An arginine on a strand of the target, a CheW-like domain-containing protein from candidate division Zixibacteria, stood out at this site: the starting 69-residue minibinder met it with both an acid and an aromatic ring. All structures and binding effects here were predicted by computer, and none was measured at the bench.

Target sequence: MKQYLCFKVRGHLLGIDISNVIEIMKPESNRLSSLTSESGTFEFQGRTLTAIHLGDVLLGEQVKYDTSNRVLISRLGDLKAGLIVDSAEEILRITDEKINPPDSASTPLNREFLEGYIALEERNIYLVSTEKLQNLVRVS

Starting binder: MTEEERDERYFDLLERASFEDLKAFLEERGIEGVNVEAIDEPAHLALVALRFYEEGFDDADFEALEALV

Co-folded model of the target and the binder:
Amino acid sequence: MKQYLCFKVRGHLLGIDISNVIEIMKPESNRLSSLTSESGTFEFQGRTLTAIHLGDVLLGEQVKYDTSNRVLISRLGDLKAGLIVDSAEEILRITDEKINPPDSASTPLNREFLEGYIALEERNIYLVSTEKLQNLVRVS
Amino acid sequence: MTEEERDERYFDLLERASFEDLKAFLEERGIEGVNVEAIDEPAHLALVALRFYEEGFDDADFEALEALV
């Protein structure tokens, strides 16, 4: 049984393994410019973290955001980063048998960063891979 | 009670507890490094509740939470 934090990006319902979510942060109005900068960094608990804009990463769309957005402070392997999302929705418990391979999904989302999806009666939840997202922070 | 049965019991309580009752429960426990009072979203509160459970939720905690639902 695995647990996923469900969240939205541009109307798409997504999930991340909650064992990798440290905190949910609200952007402060006086810090919005650092989240939009090309460097894509922000401060969390006295440390500077990379911001990953999931709308850009998964859809190739520039994300406009404000204080209504949320930042998922997440563990990506040995690294930490902030995932910029539109909203946090709920926590779901899922068995591994219900997770479908990402290649079988019909979705505009970039499958390079997905680990699978869950098919629900009315909608799909697309699961992001923290391992694959880690490559966006790691300089090689 | 098995670990799986204990987990199911906890999740059932989280689903039944109101936001305000769960928030008050977590505030009373004094979770280190978390400002529970500032939490205004159910998903965020649920995340904190899961972390608290994983850190050693005992029978007294179960009794206190069960009394709220």

That arginine was target Arg93. From binder helix 1, Glu8 formed a salt bridge with it, and Phe11 lay against it and target Gln3. In a binder loop, Asp40 and Glu41 paired with target Lys26 and Arg70. Binder helix 3 covered a hydrophobic patch including target Ile18, Val21, Ile24, Ala88 and Ile91. Each variant was made from the baseline, meaning the best design up to that point.

## Variant 1: Phe11Ser, Ala43Tyr

Predicted binding after Phe11Ser and Ala43Tyr deteriorated, and the starting design stayed the baseline. No reliable complex emerged. Serine removed the ring beside target Gln3 and Arg93, while tyrosine added bulk where helix 3 had met target Ala88 and Glu89. Either could have been responsible.

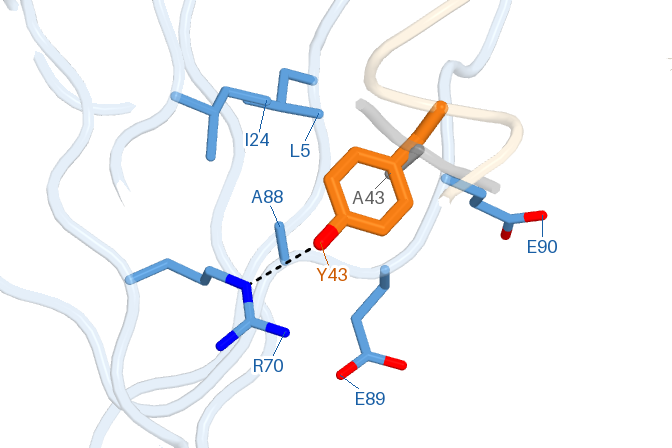
Ala43Tyr near target Ala88, Glu89 and Glu90, with the old side chain in gray, the new one in orange and target residues in blue. Only one of the repeated predictions is pictured each time, with dashes for its possible hydrogen bonds; the description keeps to bonds found in a majority of the models.

## Variant 2: Glu8Gln, Arg51Lys

When it came to Glu8Gln and Arg51Lys, modelled binding got better, and the pair entered the baseline. Gln8 traded the salt bridge with target Arg93 for a hydrogen bond and packing. In helix 3, Lys51 preserved arginine's hydrogen bonds to the backbone of target Ile18 and Val21. Binder Phe11 also shifted from target Gln3 to Ile91, and binder Leu47 left target Glu23, so the gain had no single clear source.

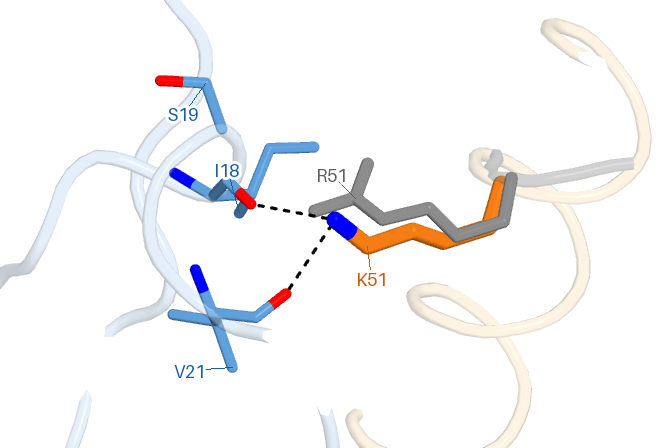
Arg51Lys beside target Ile18, Ser19 and Val21.

## Variant 3: Glu41Gln, His44Arg

Given Glu41Gln and His44Arg, the binder was expected to bind far worse, and the baseline stood. The variant could not be placed with confidence. Glutamine lacked the charge that had paired with target Arg70, and a long arginine may have fitted poorly in helix 3, where His44 had hydrogen-bonded to target Glu23 and rested on Ile24.

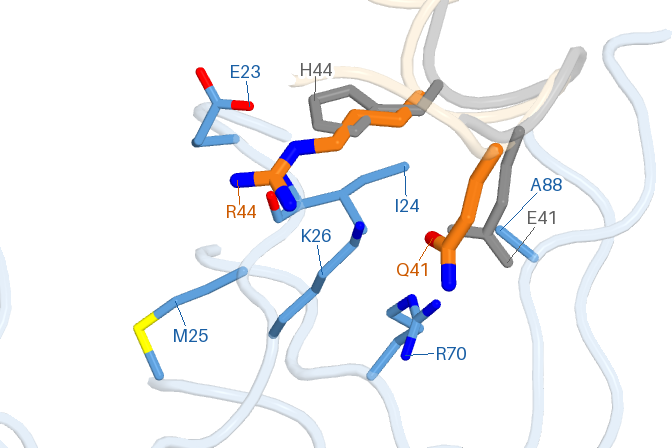
His44Arg and Glu41Gln laid onto the earlier design's pose, near target Glu23, Ile24 and Arg70.

## Variant 4: Glu41Asp

Computed binding after Glu41Asp remained comparable, so the baseline kept glutamate. The shorter loop residue stopped packing against target Arg70 but retained the salt bridge, suggesting that charge mattered more here than length.

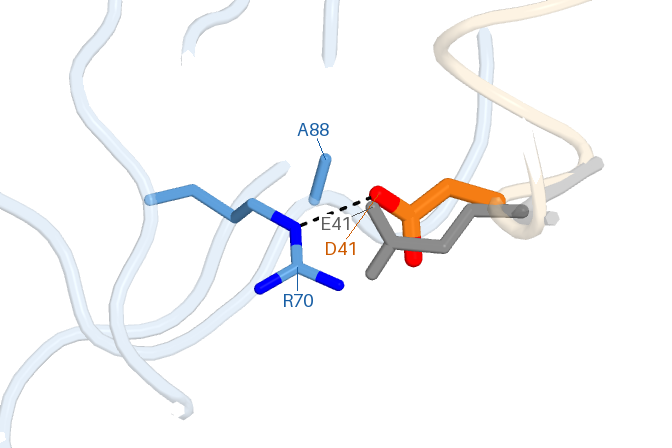
Glu41Asp with target Arg70 and Ala88.

## Variant 5: Phe11Met, Leu50Met

With Phe11Met and Leu50Met, predicted binding got worse, and neither was kept. Phe11 had covered target Ile91, Leu92 and Arg93, whereas methionine reached only Arg93. In helix 3, Leu50 had touched target Gln3, Ile18 and Ile91, and its replacement met only Ile18. Binder Lys51 also lost its bond to target Ile18. Flexible methionines apparently supplied the hydrophobicity without the shape.

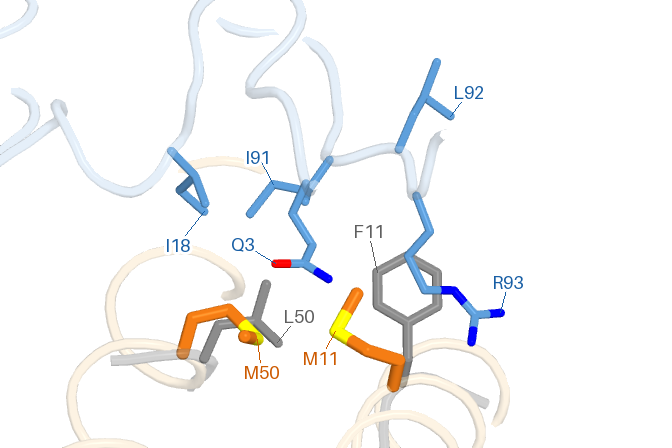
Phe11Met and Leu50Met among target Gln3, Ile18, Ile91, Leu92 and Arg93.

## Variant 6: Asp7Gln, Ala38Arg

A binder given Asp7Gln and Ala38Arg was predicted to bind worse and was set aside. Before and after, position 7 in helix 1 only grazed target Arg93, as loop position 38 did target Lys26. An arginine near that lysine may have been unfavorable, and farther away, binder Leu50 lost contact with target Gln3 and Ile18.

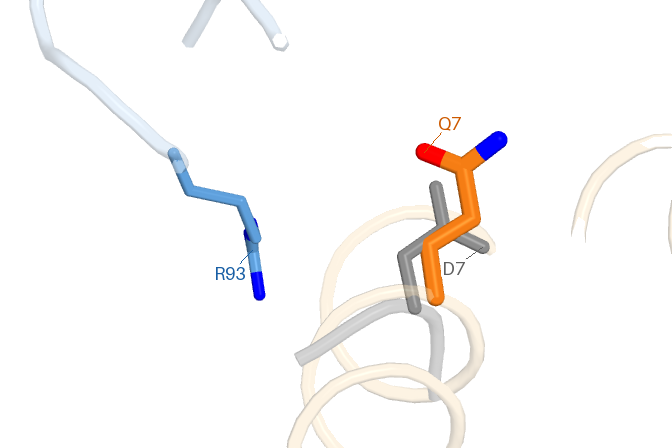
Asp7Gln near target Arg93.

## Variant 7: Asp40Trp, Lys51Leu

Modelled binding after Asp40Trp and Lys51Leu deteriorated sharply, leaving the baseline unchanged. There was no trustworthy pose to inspect. Chemically, though, tryptophan could not replace the salt bridge to target Lys26, and a leucine side chain could not donate hydrogen bonds to the backbone of target Ile18 and Val21.

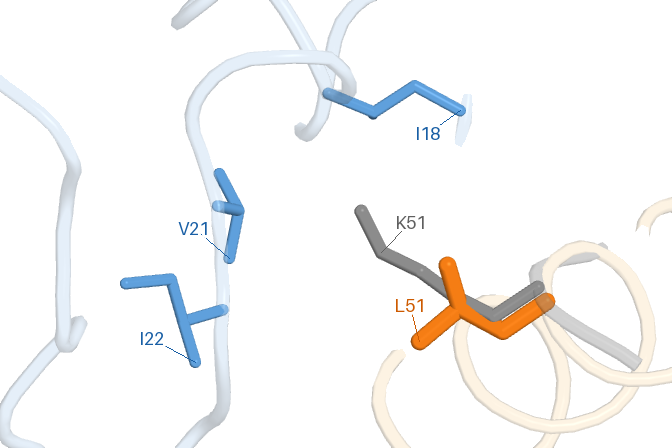
Lys51Leu beside target Ile18, Val21 and Ile22.

## Variant 8: Asp7Ala, Ala17Val, Glu27Ile

As for Asp7Ala, Ala17Val and Glu27Ile, computed binding got better, and all three were carried forward. Position 7 still only brushed target Arg93, and neither loop position 17 nor position 27 in helix 2 had a lasting target contact before or after. The contacts did not explain the gain, though an effect on the binder's own fold was possible.

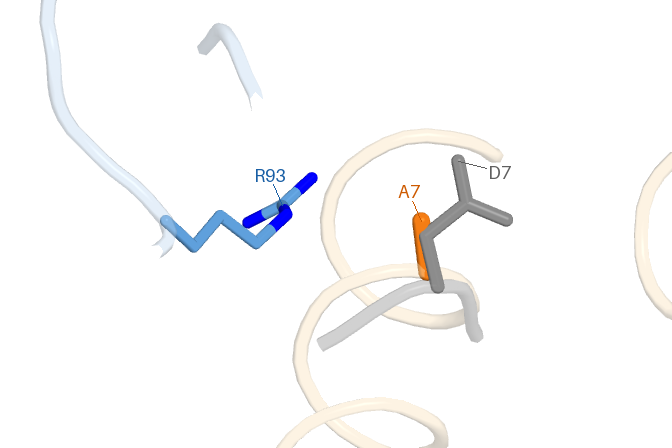
Asp7Ala near target Arg93.

## Variant 9: Gln8Arg, Ala43Asp

Given Gln8Arg and Ala43Asp, the binder was expected to bind much worse, and both were dropped. No dependable pose was found. Arginine brought a like charge to where Gln8 had hydrogen-bonded with target Arg93, and aspartate put a charge where a methyl group had sat against target Ala88. Repulsion and the cost of burying an acid were both plausible causes.

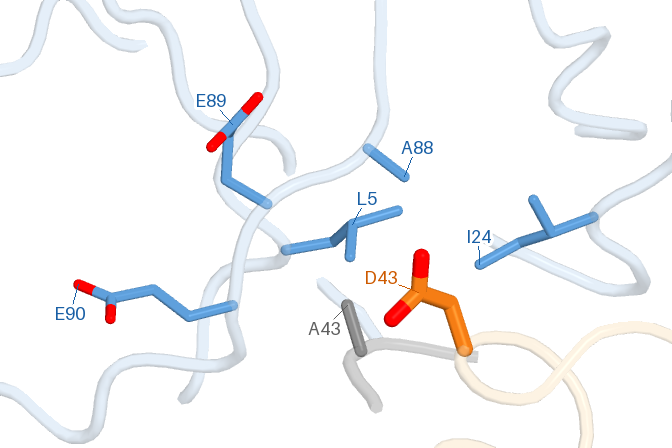
Ala43Asp near target Leu5, Ile24, Ala88, Glu89 and Glu90.

## Variant 10: Gln8Glu, Ala46Leu

Predicted binding after Gln8Glu and Ala46Leu stayed about level, and the baseline held. Glu8 restored the salt bridge to target Arg93, joined by binder Asp12 and Glu15. In helix 3, Leu46 settled against target Ile91, which alanine had hardly reached, while binder Phe11 exchanged target Leu92 for Gln3. The extra salt bridges brought no evident net benefit, perhaps because exposed charges are already well satisfied by water.

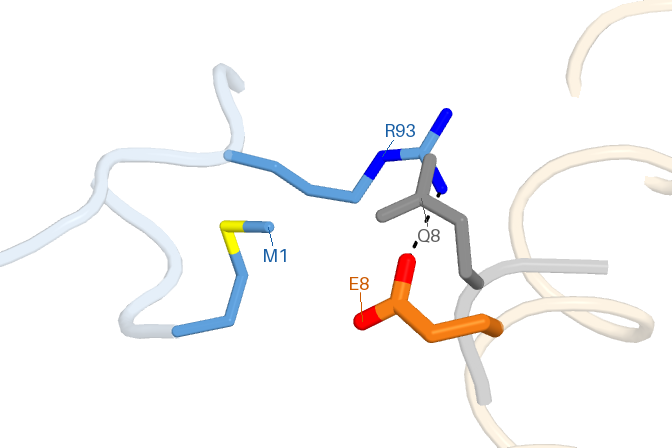
Gln8Glu with target Met1 and Arg93.

## Variant 11: Phe11Arg

When it came to Phe11Arg, modelled binding got far worse, so phenylalanine stayed. Arginine touched target Gln3 and Arg93 but gave up Ile91 and Leu92, and set its positive charge close to that of Arg93. Binder Gln8 and Leu50 lost contacts too. Lost hydrophobic packing and repulsion probably outweighed new salt bridges from binder Asp12 and Glu15 to target Arg93.

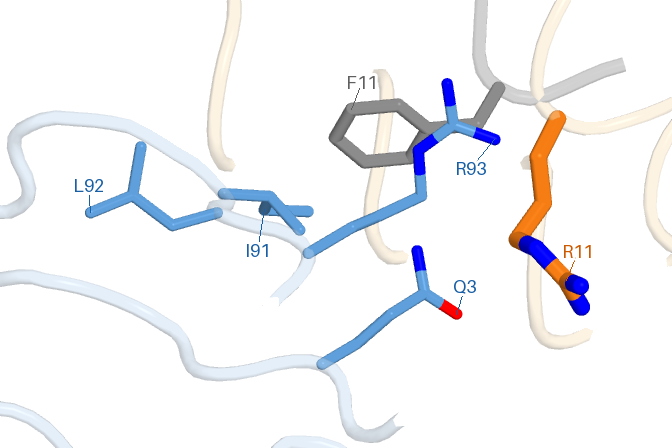
Phe11Arg among target Gln3, Ile91, Leu92 and Arg93.

## Variant 12: Glu41Asp, His44Glu

With Glu41Asp and His44Glu, the binder was predicted to bind far worse, and the pair was rejected. Asp41 still paired with target Arg70. Glu44 stayed against target Ile24 but lost histidine's hydrogen bond to target Glu23, itself an acid. Since Glu41Asp alone had been neutral on an earlier baseline, His44Glu was the likelier cause.

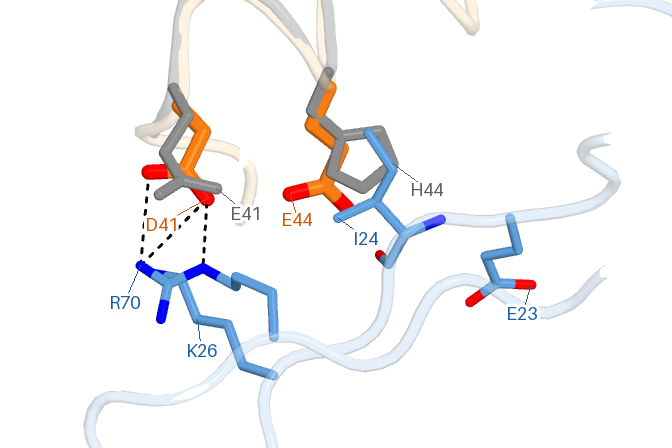
His44Glu and Glu41Asp with target Glu23, Ile24, Lys26 and Arg70.

## Variant 13: Ala46Lys

Computed binding after Ala46Lys improved, making this the new baseline. Like alanine, the lysine made only glancing contact with target Ile91, so direct contacts offered no explanation. A longer-range electrostatic effect was one possibility.

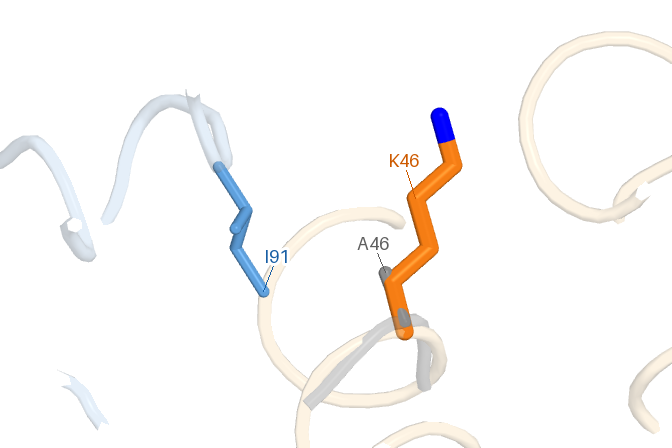
Ala46Lys beside target Ile91.

## Variant 14: Leu50Val

With Leu50Val, predicted binding got much worse, and leucine was retained. It had spanned target Gln3, Ile18 and Ile91, while valine reached only Ile18. Being a carbon shorter, valine probably left a gap, and its branching next to the backbone may also have suited helix 3 less well.

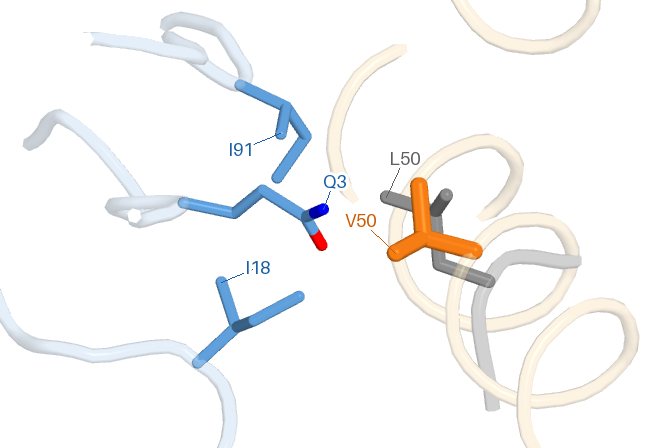
Leu50Val with target Gln3, Ile18 and Ile91.

## Variant 15: Glu4Leu, Leu47Tyr

Given Glu4Leu and Leu47Tyr, the binder was expected to bind far worse, and neither went forward. In helix 1, Leu4 lost glutamate's packing against target Met1 and its salt bridge to Arg93. In helix 3, Tyr47 kept leucine's contacts with target Ile18, Val21 and Ile24 and added hydrogen bonds to the target backbone from Val21 to Glu23. However, binder His44 lost its bond to target Glu23, so the larger ring may have disturbed its neighbor. The two changes could not be separated.

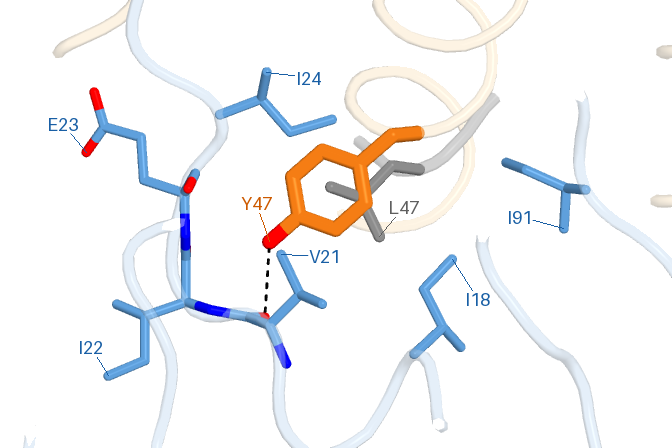
Leu47Tyr among target Ile18, Val21, Ile22, Glu23 and Ile24.

## Variant 16: Gln8Asp, Lys51Tyr

Modelled binding after Gln8Asp and Lys51Tyr deteriorated greatly, and the baseline stood. Asp8 replaced the hydrogen bond to target Arg93 with a salt bridge, while binder Glu4 let go of target Met1 and Arg93. Tyr51 made no stable target contact, and losing lysine's bonds to the backbone of target Ile18 and Val21 plausibly contributed.

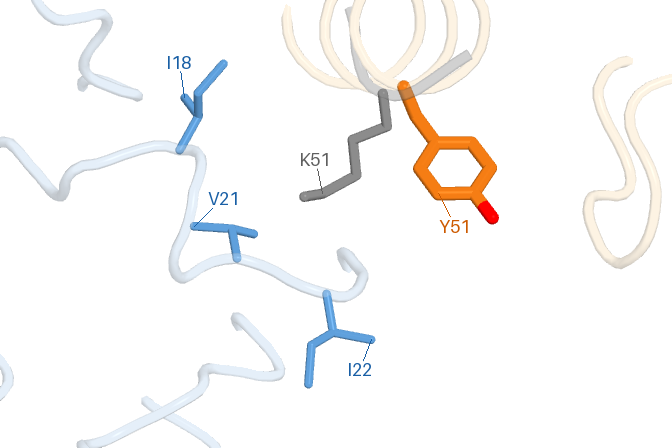
Lys51Tyr near target Ile18, Val21 and Ile22.

## Variant 17: Glu41Asp, Asp58Pro

As for Glu41Asp and Asp58Pro, predicted binding got better, and both joined the baseline. Asp41 again kept the salt bridge to target Arg70 without the packing. Loop position 58 had no persistent target contact in either form. The earlier neutral result for Glu41Asp hinted that proline helped, perhaps by stiffening its loop, but Asp58Pro was never tested alone.

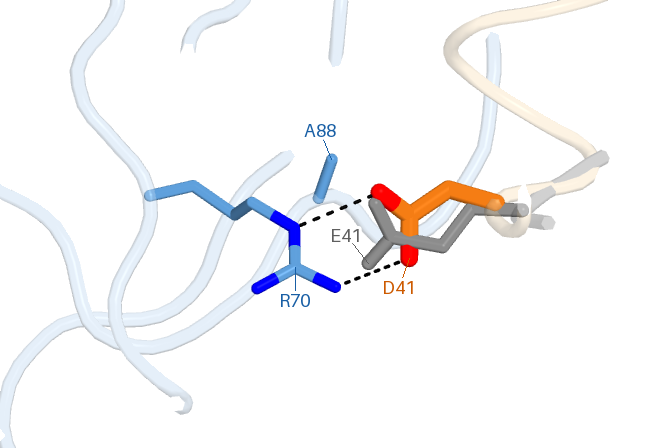
Glu41Asp beside target Arg70 and Ala88.

## Variant 18: Tyr10Pro, His44Tyr, Lys51His

A binder given Tyr10Pro, His44Tyr and Lys51His was predicted to bind far worse and was discarded. His51 kept the bonds to the backbone of target Ile18 and Val21. Tyr44 lay against target Glu23 and Ile24 without histidine's hydrogen bond, and binder Ala43 came away from target Ala88 and Glu90. Position 10 held no steady contact either way, but proline could have distorted helix 1.

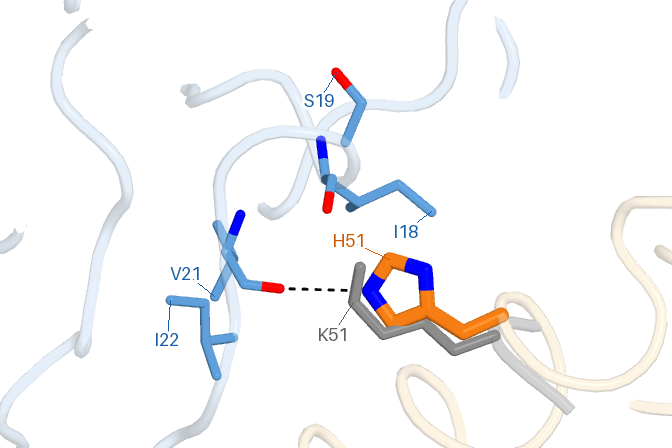
Lys51His with target Ile18, Ser19, Val21 and Ile22.

## Variant 19: Ala7Asp, His44Leu

Computed binding after Ala7Asp and His44Leu deteriorated severely, and neither was adopted. The complex could not be modelled reliably. Aspartate restored the starting residue at the fringe of target Arg93, while leucine could not reproduce histidine's hydrogen bond to target Glu23. The latter seemed the larger problem, although the pairing left that unproven.

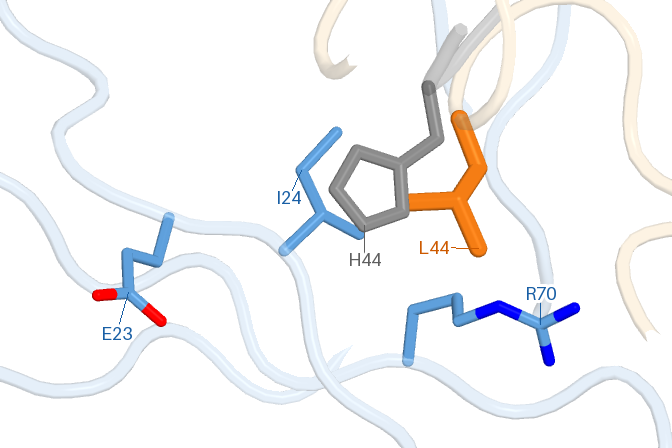
His44Leu near target Glu23, Ile24 and Arg70.

## The resulting design and what the target wanted

The best design overall was variant 17, predicted to bind far better than the start and modelled with a confident interface. It carried Asp7Ala, Glu8Gln, Ala17Val, Glu27Ile, Glu41Asp, Ala46Lys, Arg51Lys and Asp58Pro.

Final binder: MTEEERAQRYFDLLERVSFEDLKAFLIERGIEGVNVEAIDDPAHLKLVALKFYEEGFPDADFEALEALV

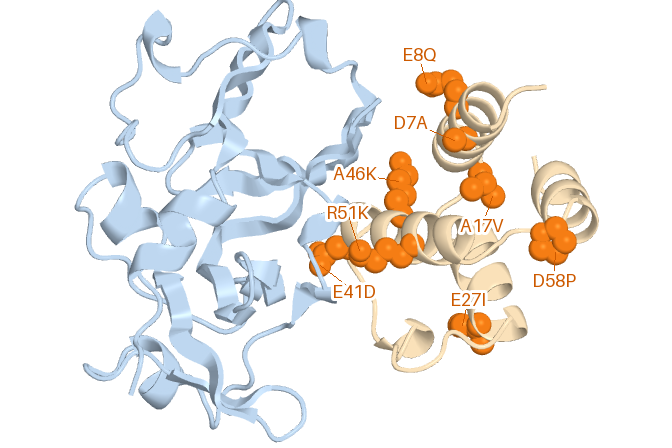
The final complex, with the target in pale blue, the binder in pale orange and side chains that differ from the start as orange spheres.

The predictions favored a closely fitted hydrophobic center: binder Phe11 across target Ile91, Leu92 and Arg93, and binder Leu50 across target Gln3, Ile18 and Ile91. Single changes supported both. Evidence from combined changes also favored leucine at binder position 47, against target Ile18, Val21 and Ile24, and a small alanine at 43, against target Ala88 and Glu90.

Around that center, the models preferred specific polar partners. Binder His44 hydrogen-bonded to target Glu23, and every variant replacing it fared far worse, though each carried other changes. Binder position 51 suited a donor such as lysine for the backbone of target Ile18 and Val21. Acids at binder positions 40 and 41 matched target Lys26 and Arg70, with either length tolerated at 41, while binder Glu4 and Gln8 engaged target Arg93.

The predictions argued against a positive charge at binder position 11, a shorter side chain at 50 and, less directly, bulk or charge at 43 and leucine or tyrosine at 51. Added contacts did not reliably help. The predicted gains came with conservative polar swaps and changes at or beyond the edge of the interface, with the hydrophobic center left intact.